# Side-chain replacements in a minibinder for autophagy-related protein 8

The starting design was a 90-residue minibinder directed at eukaryotic autophagy-related protein 8. All structures were modeled, and the binding outcomes were predicted from them rather than measured.

Target: MSSFKSEYPFEKRKAESERICSQFENRVPVICERAEKSDIPEVDRRKYLVPADLTVGQFVYVIRRRIKLPAEKAIFIFVNDTLPPTAALMFAVYQEHKDKDGFLYVKYSGENTFGSEENQ

Starting binder: NSKKRIIINGYDVVEPEEPEEEEDDPEAKKIMKELRKQYKKLAKMKNKSKREELILRVSEQLLLQPYAALRNPKNLRLFLKIIRLIKAIQ

Structure prediction before any mutation:
């Protein structure tokens, strides 16, 4: 479960997403948090307003810079336990995977094992 | 590492990198021009059922467009306006 989701009731999260979306027409609201079992650094802020036309790969690059991840270390971004295509637009990911509260929830990890634990 | 972070209301407002100069796909440009024309028609429509049908048809055509066409700010603004109208139907 997202730490943000556990800290705030649904109605507060929904009201906030609606408010922030009305202020920023070309951006989508994203909650980005480190996966619990990952050893890479945490972001210093979890709430993002992401240009709708930013690709997933460009967003990964932004996160790398925020956590100052060395170039040799891998990072993976997960939405609903799957890896979105790097060429996909964040707007498309948002429309397909946004939560009922209006936020897109993204996890990042140093390991590509998040979606492979099922059926084991 | 001189790029500035923008924080508004606790949000990291991600700045896009300098976009590559990208020409619109001519076919997509023609389709988007027609869709904007149909959107303007919505403001004059009084029949709720026909208006809702047009909103849905425009949204379907927008979803068929390549991602590159939605990167154009004018196209993205139209898409967001249509999304708001769809929410009002639901």
């Amino acid at each position: 479960m997202s730490s943000f989701k556990s800290e705030y009731p649904f109605e507060k999260r929904k009201a906030e997403s609606e408010r922030i979306c009305s202020q920023f027409e070309n951006r989508v609201p994203v909650i980005c948090e480190r996966a619990e079992k990952s050893d890479i650094p945490e972001v210093d802020r979890r709430k993002y307003l992401v240009p709708a036309d930013l690709t997933v790969g460009q967003f990964v690059y932004v996160i790398r810079r925020r956590i100052k991840l060395p170039a040799e270390k891998a990072i993976f971004i997960f939405v609903n336990d799957t890896l979105p295509p790097t060429a996909a637009l964040m707007f498309a990911v948002y429309q397909e995977h946004k939560d009922k509260d209006g936020f897109l929830y993204v996890k990042y990890s140093g390991e590509n094992t998040f979606g492979s634990e099922e059926n084991q | 590492n001189s790029k500035k972070r923008i924080i508004i209301n606790g949000y990291d407002v991600v700045e896009p990198e300098e976009p590559e100069e990208e020409e619109d796909d001519p076919e997509a440009k023609k389709i988007m021009k027609e869709l904007r024309k149909q959107y303007k028609k919505l403001a004059k429509m009084k029949n709720k059922s026909k208006r809702e049908e047009l909103i849905l048809r425009v949204s379907e055509q927008l979803l068929l467009q390549p991602y590159a066409a939605l990167r154009n700010p004018k196209n993205l603004r139209l898409f967001l306006k249509i999304i708001r109208l769809i929410k009002a139907i639901q």

The binder's second strand and adjoining loop paired with the target backbone at K47 and L49. Binder Y11 lay among target I20, Y48, L49 and F103, while binder L80, in the fourth helix, rested on target F91. Each round altered the best design so far, termed the template.

## Round 1: R77K

Binder R77, in the fourth helix, had no stable target contact. Following R77K, the binder was predicted to hold the target about as tightly as the template. Lysine kept the charge and also made no contact, although the pose moved.

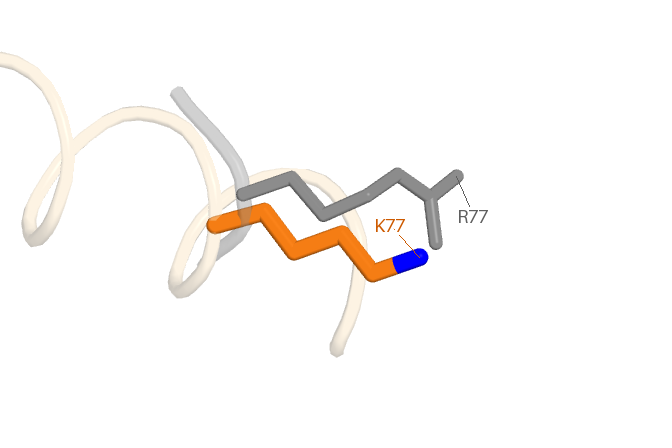
R77K with the old binder overlaid on the new pose, old side chain gray and new orange; target residues, blue in close-ups, are too distant to appear. The close-ups each come from a single predicted structure, whose polar contacts are dashed; the text goes by what most predictions agree on, which may be fewer bonds.

## Round 2: D12E, V13E and I83T

In the second strand, binder D12 paired with the target backbone and formed a salt bridge with target R66, while V13 touched target R27. Helical I83 made no lasting contact. Computed binding was weaker, and no reliable pose emerged. The glutamates may have disturbed strand pairing, but no replacement was isolated.

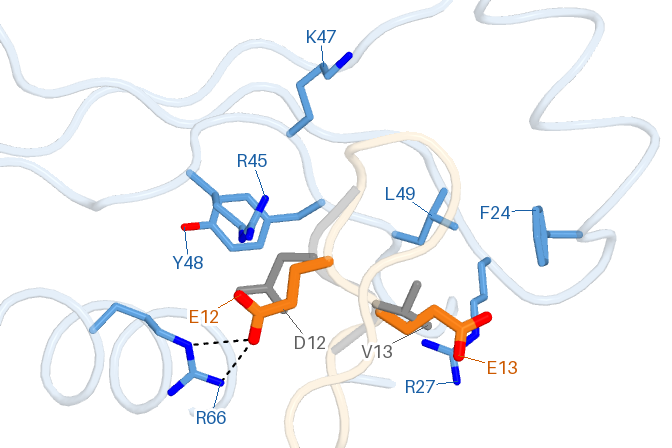
D12E and V13E with target R27, K47, L49 and R66.

## Round 3: K3R, I8L and R71K

Binder K3 grazed target R65, first-strand I8 lay against target F24, and R71 made no stable contact. Our model estimated that these replacements left binding essentially unchanged. The pose shifted, but binder L8 still met target F24, consistent with the similar chemistry of leucine and isoleucine.

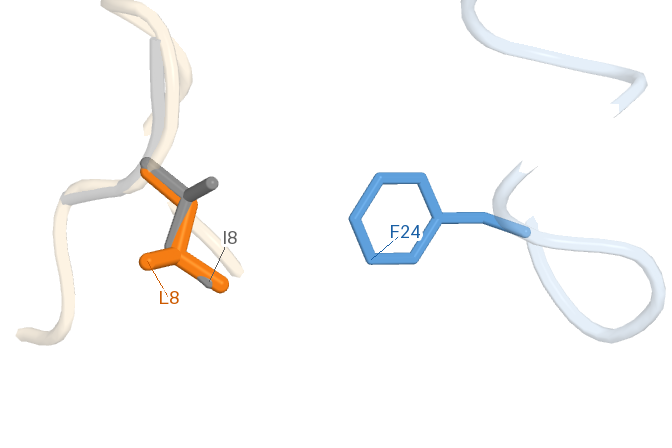
I8L with target F24.

## Round 4: R84Q

Binder R84, in the fourth helix, only brushed target C21. With R84Q in place, predicted engagement roughly matched the template's. Glutamine made no steady contact in the shifted pose, suggesting that the charge had contributed little.

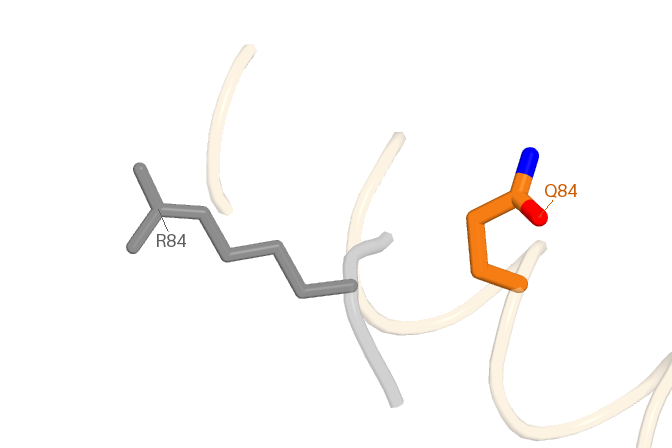
R84Q, with the old binder overlaid on the new pose.

## Round 5: V14E, Y67F and L80K

Binder V14 made backbone hydrogen bonds to target R27 and L49 and touched target V50, P51 and V62. Third-helix Y67 had no stable contact, and L80 lay on target F91. Set against the template, the variant was predicted to bind far better, and it became the new template.

Binder E14 kept the backbone bonds, trading target V50 and P51 for a salt bridge with target R66. Neither F67 nor K80 held a contact, but the pose changed, bringing binder L54 and I55 onto target F114. This repositioning may explain the gain, though the round could not apportion credit.

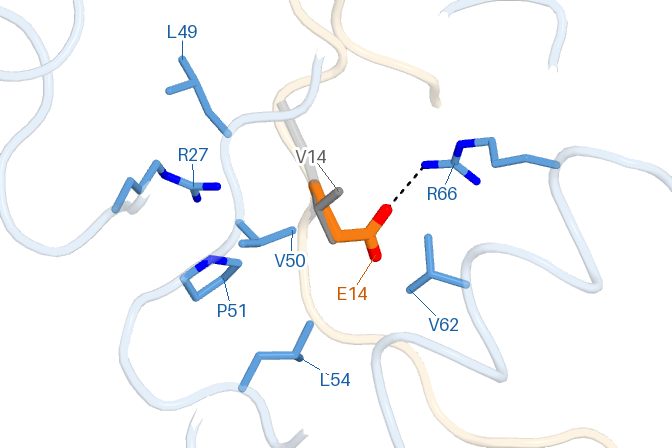
V14E with target R27, L49, V50, P51, V62 and R66.

## Round 6: Q65W

In the template, loop residue Q65 touched target A74 and hydrogen-bonded to target R64 and the I75 backbone. Following Q65W, binding was expected to stay about the same. Tryptophan lost the bond to target R64 but packed against target I75 and F76, possibly an even exchange.

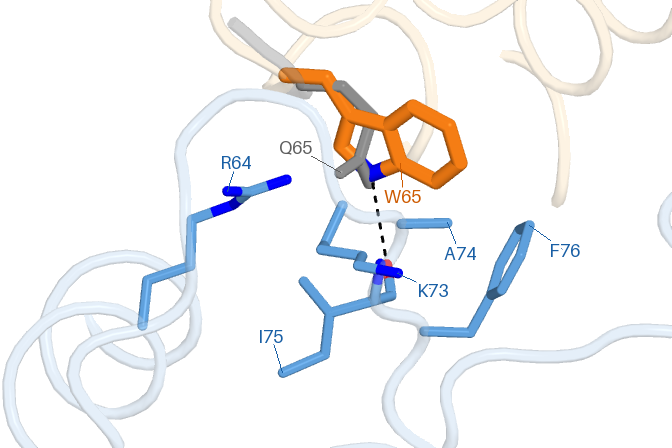
Q65W with target R64, A74, I75 and F76.

## Round 7: V58I

Binder V58, in the second helix, rested on target L83 and F114. Computed binding for V58I was essentially unaltered. Isoleucine met the same hydrophobic pair, so its extra carbon apparently added little.

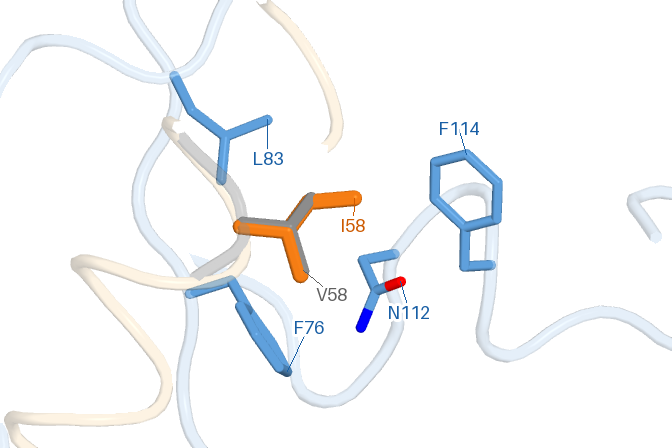
V58I with target L83 and F114.

## Round 8: I8V, R57K and V58A

Binder I8 touched target F24, second-helix R57 lay along target L83 and P85, and V58 met target L83 and F114. Our model estimated that the replacements diminished binding. Binder V8 kept its contact, but K57 lost target P85, and A58 lost target F114 and only grazed L83. Their combined loss of packing was a plausible cause.

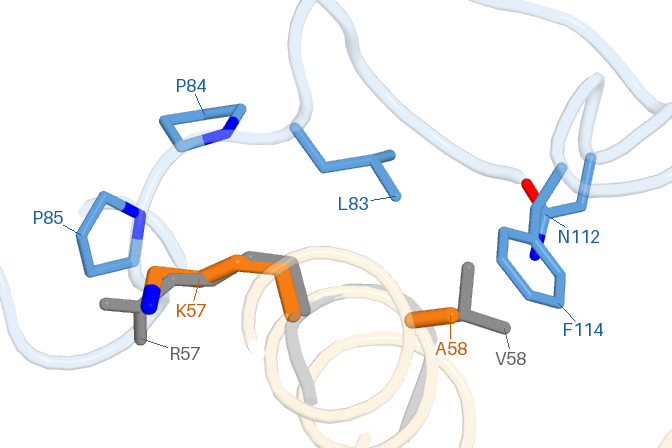
R57K and V58A with target L83, P85 and F114.

## Round 9: V58F

Phenylalanine replaced binder V58 against target L83 and F114. With V58F in place, modeled engagement was comparable to the template's. The ring additionally reached target F76 and N112, but binder Q61 lost target L83, perhaps offsetting the added packing.

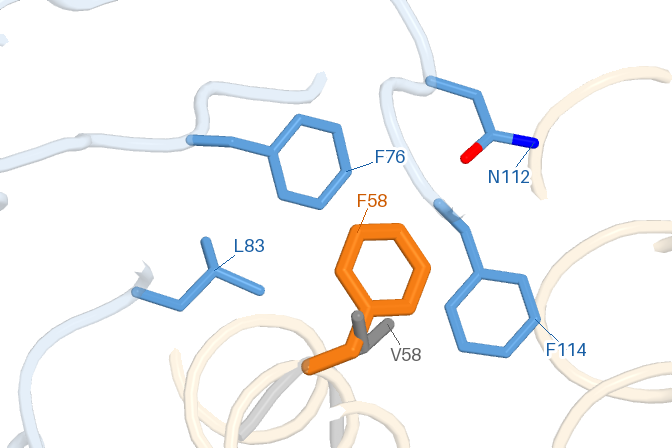
V58F with target F76, L83, N112 and F114.

## Round 10: K81W

Binder K81, in the fourth helix, lightly touched target F114 and E118. The K81W variant's predicted binding was indistinguishable from the template's. Tryptophan packed on target E118 while binder V58 lost target L83, suggesting no net benefit from bulk at this edge.

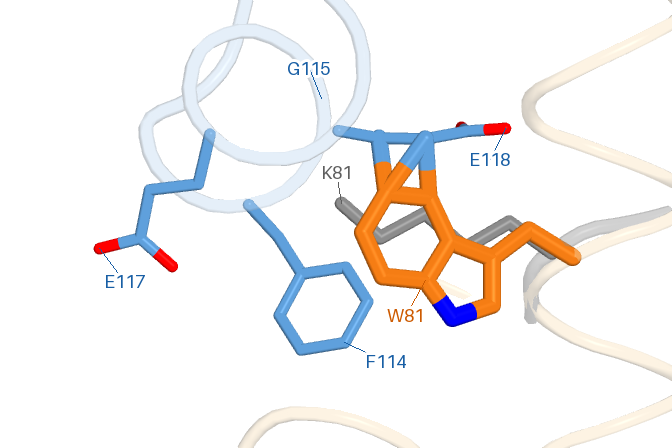
K81W with target F114 and E118.

## Round 11: E14W

Besides its backbone bonds, binder E14 touched target V62 and paired with target R66. Following E14W, the binder was predicted to bind about as tightly as the template. Tryptophan kept the backbone bonds and reached target Y48, V50, L54, F59, V62 and I63. The contacts did not explain why such extensive packing brought no gain.

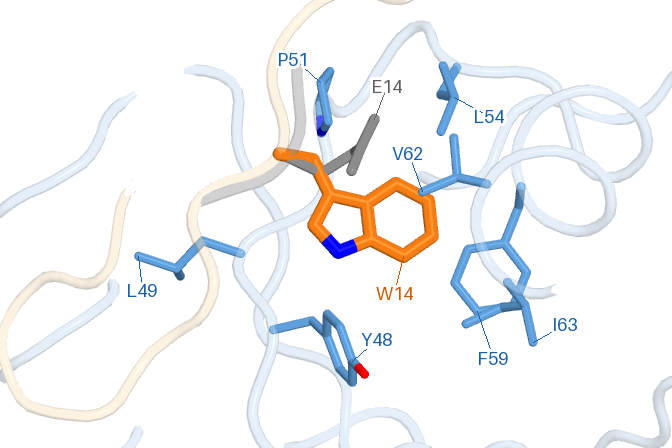
E14W with target Y48, L54, F59, V62 and I63.

## Round 12: E14V

This replacement restored the starting valine, removing the glutamate that met target V62 and R66. Computed binding was tighter, and the variant became the template. Binder V14 kept the backbone bonds and packed against target Y48, V50, P51 and V62, while binder E17 took over pairing with target R66.

A compact, β-branched side chain probably suited this hydrophobic site and extended backbone better than glutamate or tryptophan. The result also indicated that the round 5 gain came from Y67F, L80K or both.

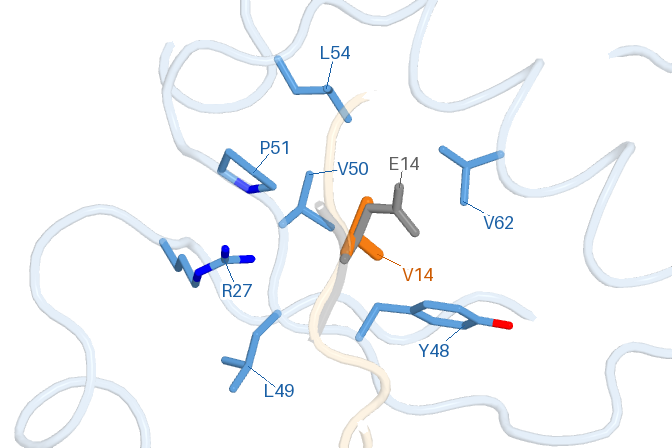
E14V with target Y48, V50, P51 and V62.

## Round 13: V58L, Q61L and K81D

Binder V58 met target L83 and F114, and K81 touched target N119. Second-helix Q61 lay on target F76 and L83 and hydrogen-bonded to the target I77 backbone. Our model estimated that binding fell sharply, with no dependable pose. Positions 58 and 81 had tolerated other replacements, making the loss of glutamine's hydrogen bond a plausible but unisolated cause.

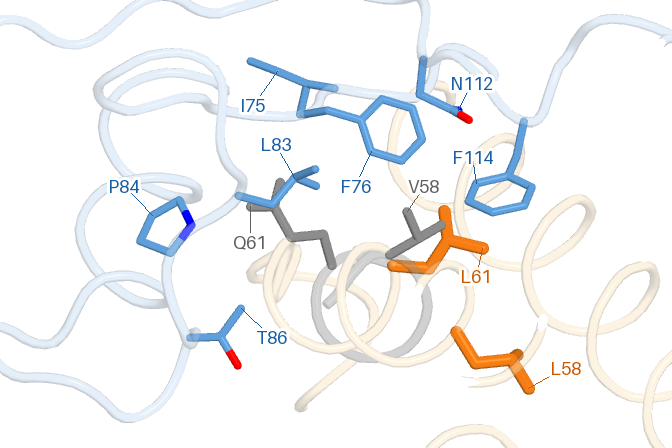
Q61L and V58L overlaid on the earlier pose, with target F76, L83 and F114.

## Round 14: N9D, V58A and K81R

Binder N9, in a loop, hydrogen-bonded to target Q23, V58 met target L83 and F114, and K81 touched target N119. With these replacements in place, predicted engagement stayed near the template's. Binder D9 formed a salt bridge with target R19, R81 bonded to the target G115 backbone, and A58 only grazed target L83. Either the new polar contacts compensated or alanine cost little.

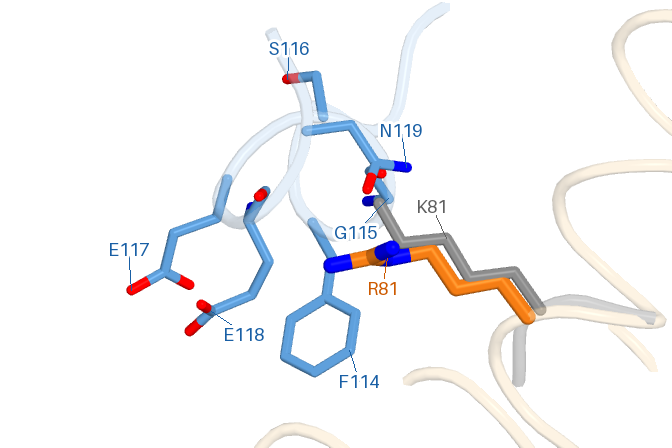
K81R with target G115 and N119.

## Round 15: Y11R, E60A and R84K

Binder Y11 hydrogen-bonded to target E16 and packed among target I20, K47, Y48, L49 and F103. Second-helix E60 bonded to the target T86 backbone, and R84 brushed target N119. Set against the template, the variant's modeled binding was far inferior. The pose shifted, R11 and K84 held no contact, and A60 touched target T86 without the bond. Removing the aromatic ring from a largely hydrophobic pocket was the likeliest cause, though it was not tested alone.

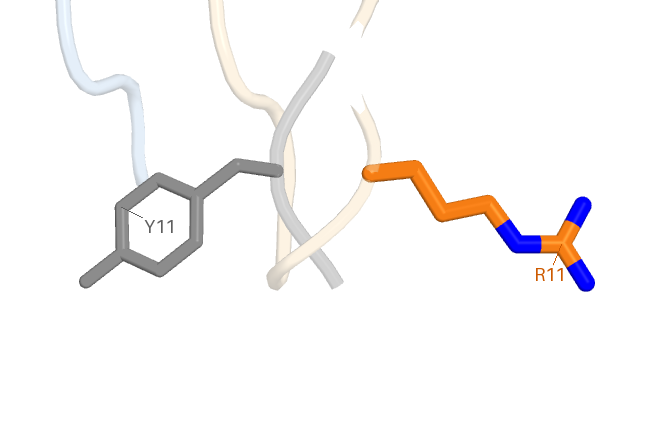
Y11R, with the old binder overlaid on the new pose.

## Round 16: D12I, I55N and L64T

Binder D12 paired with the target backbone and target R66. In the second helix, I55 touched target F114, and L64 met target G57, V60 and T86. Following these replacements, weaker binding was predicted. Binder I12 kept the strand pairing but lost the salt bridge, N55 lost its contact, and T64 only skimmed target V60 and T86. Any of these losses could have contributed.

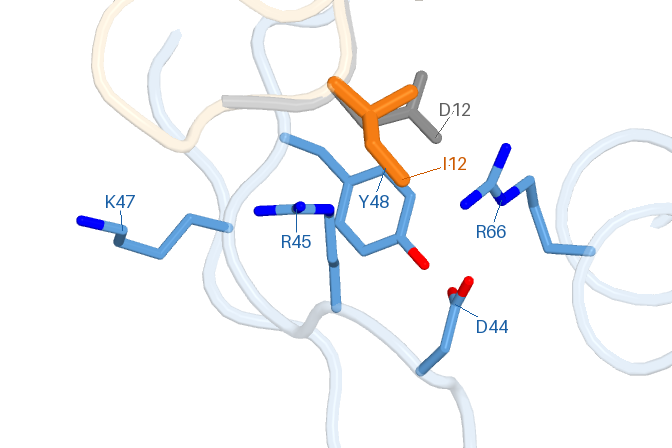
D12I with target R45, K47, Y48 and R66.

## The final design and the target's preferences

The best design came from round 12: NSKKRIIINGYDVVEPEEPEEEEDDPEAKKIMKELRKQYKKLAKMKNKSKREELILRVSEQLLLQPFAALRNPKNLRLFKKIIRLIKAIQ

It differed from the start only by Y67F and L80K, yet was predicted to bind far better, with a confidently modeled interface. Neither residue held a target contact, so the benefit was presumably indirect.

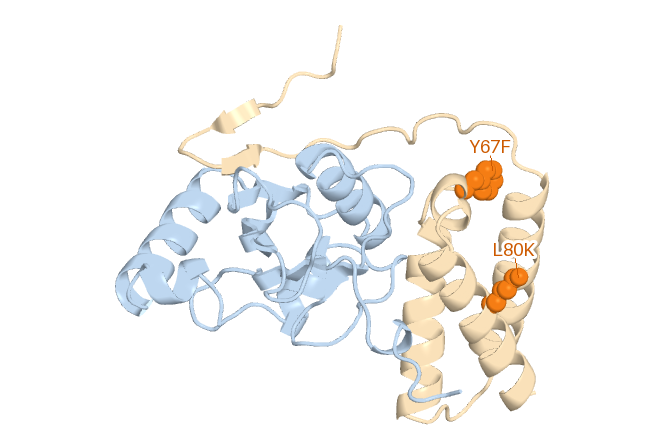
The final complex, with the target pale blue, the binder pale orange and the changed side chains as orange spheres.

The predictions favored a binder strand paired with target K47 and L49. The preferred arrangement placed an aromatic Y11 near target I20 and F103, an acidic D12 beside target R66, and a compact hydrophobic V14 against target V50 and V62. The evidence was direct only at position 14.

On the second surface, they favored hydrophobic binder L54, I55 and V58 against target F114, binder L64 against target V60, and binder Q61 bonded to the target I77 backbone. Larger side chains at binder positions 58, 65 and 81 brought no predicted gain. Combinations that removed the Y11 ring or the Q61 amide, replaced D12, or trimmed several packing residues at once were the ones to avoid.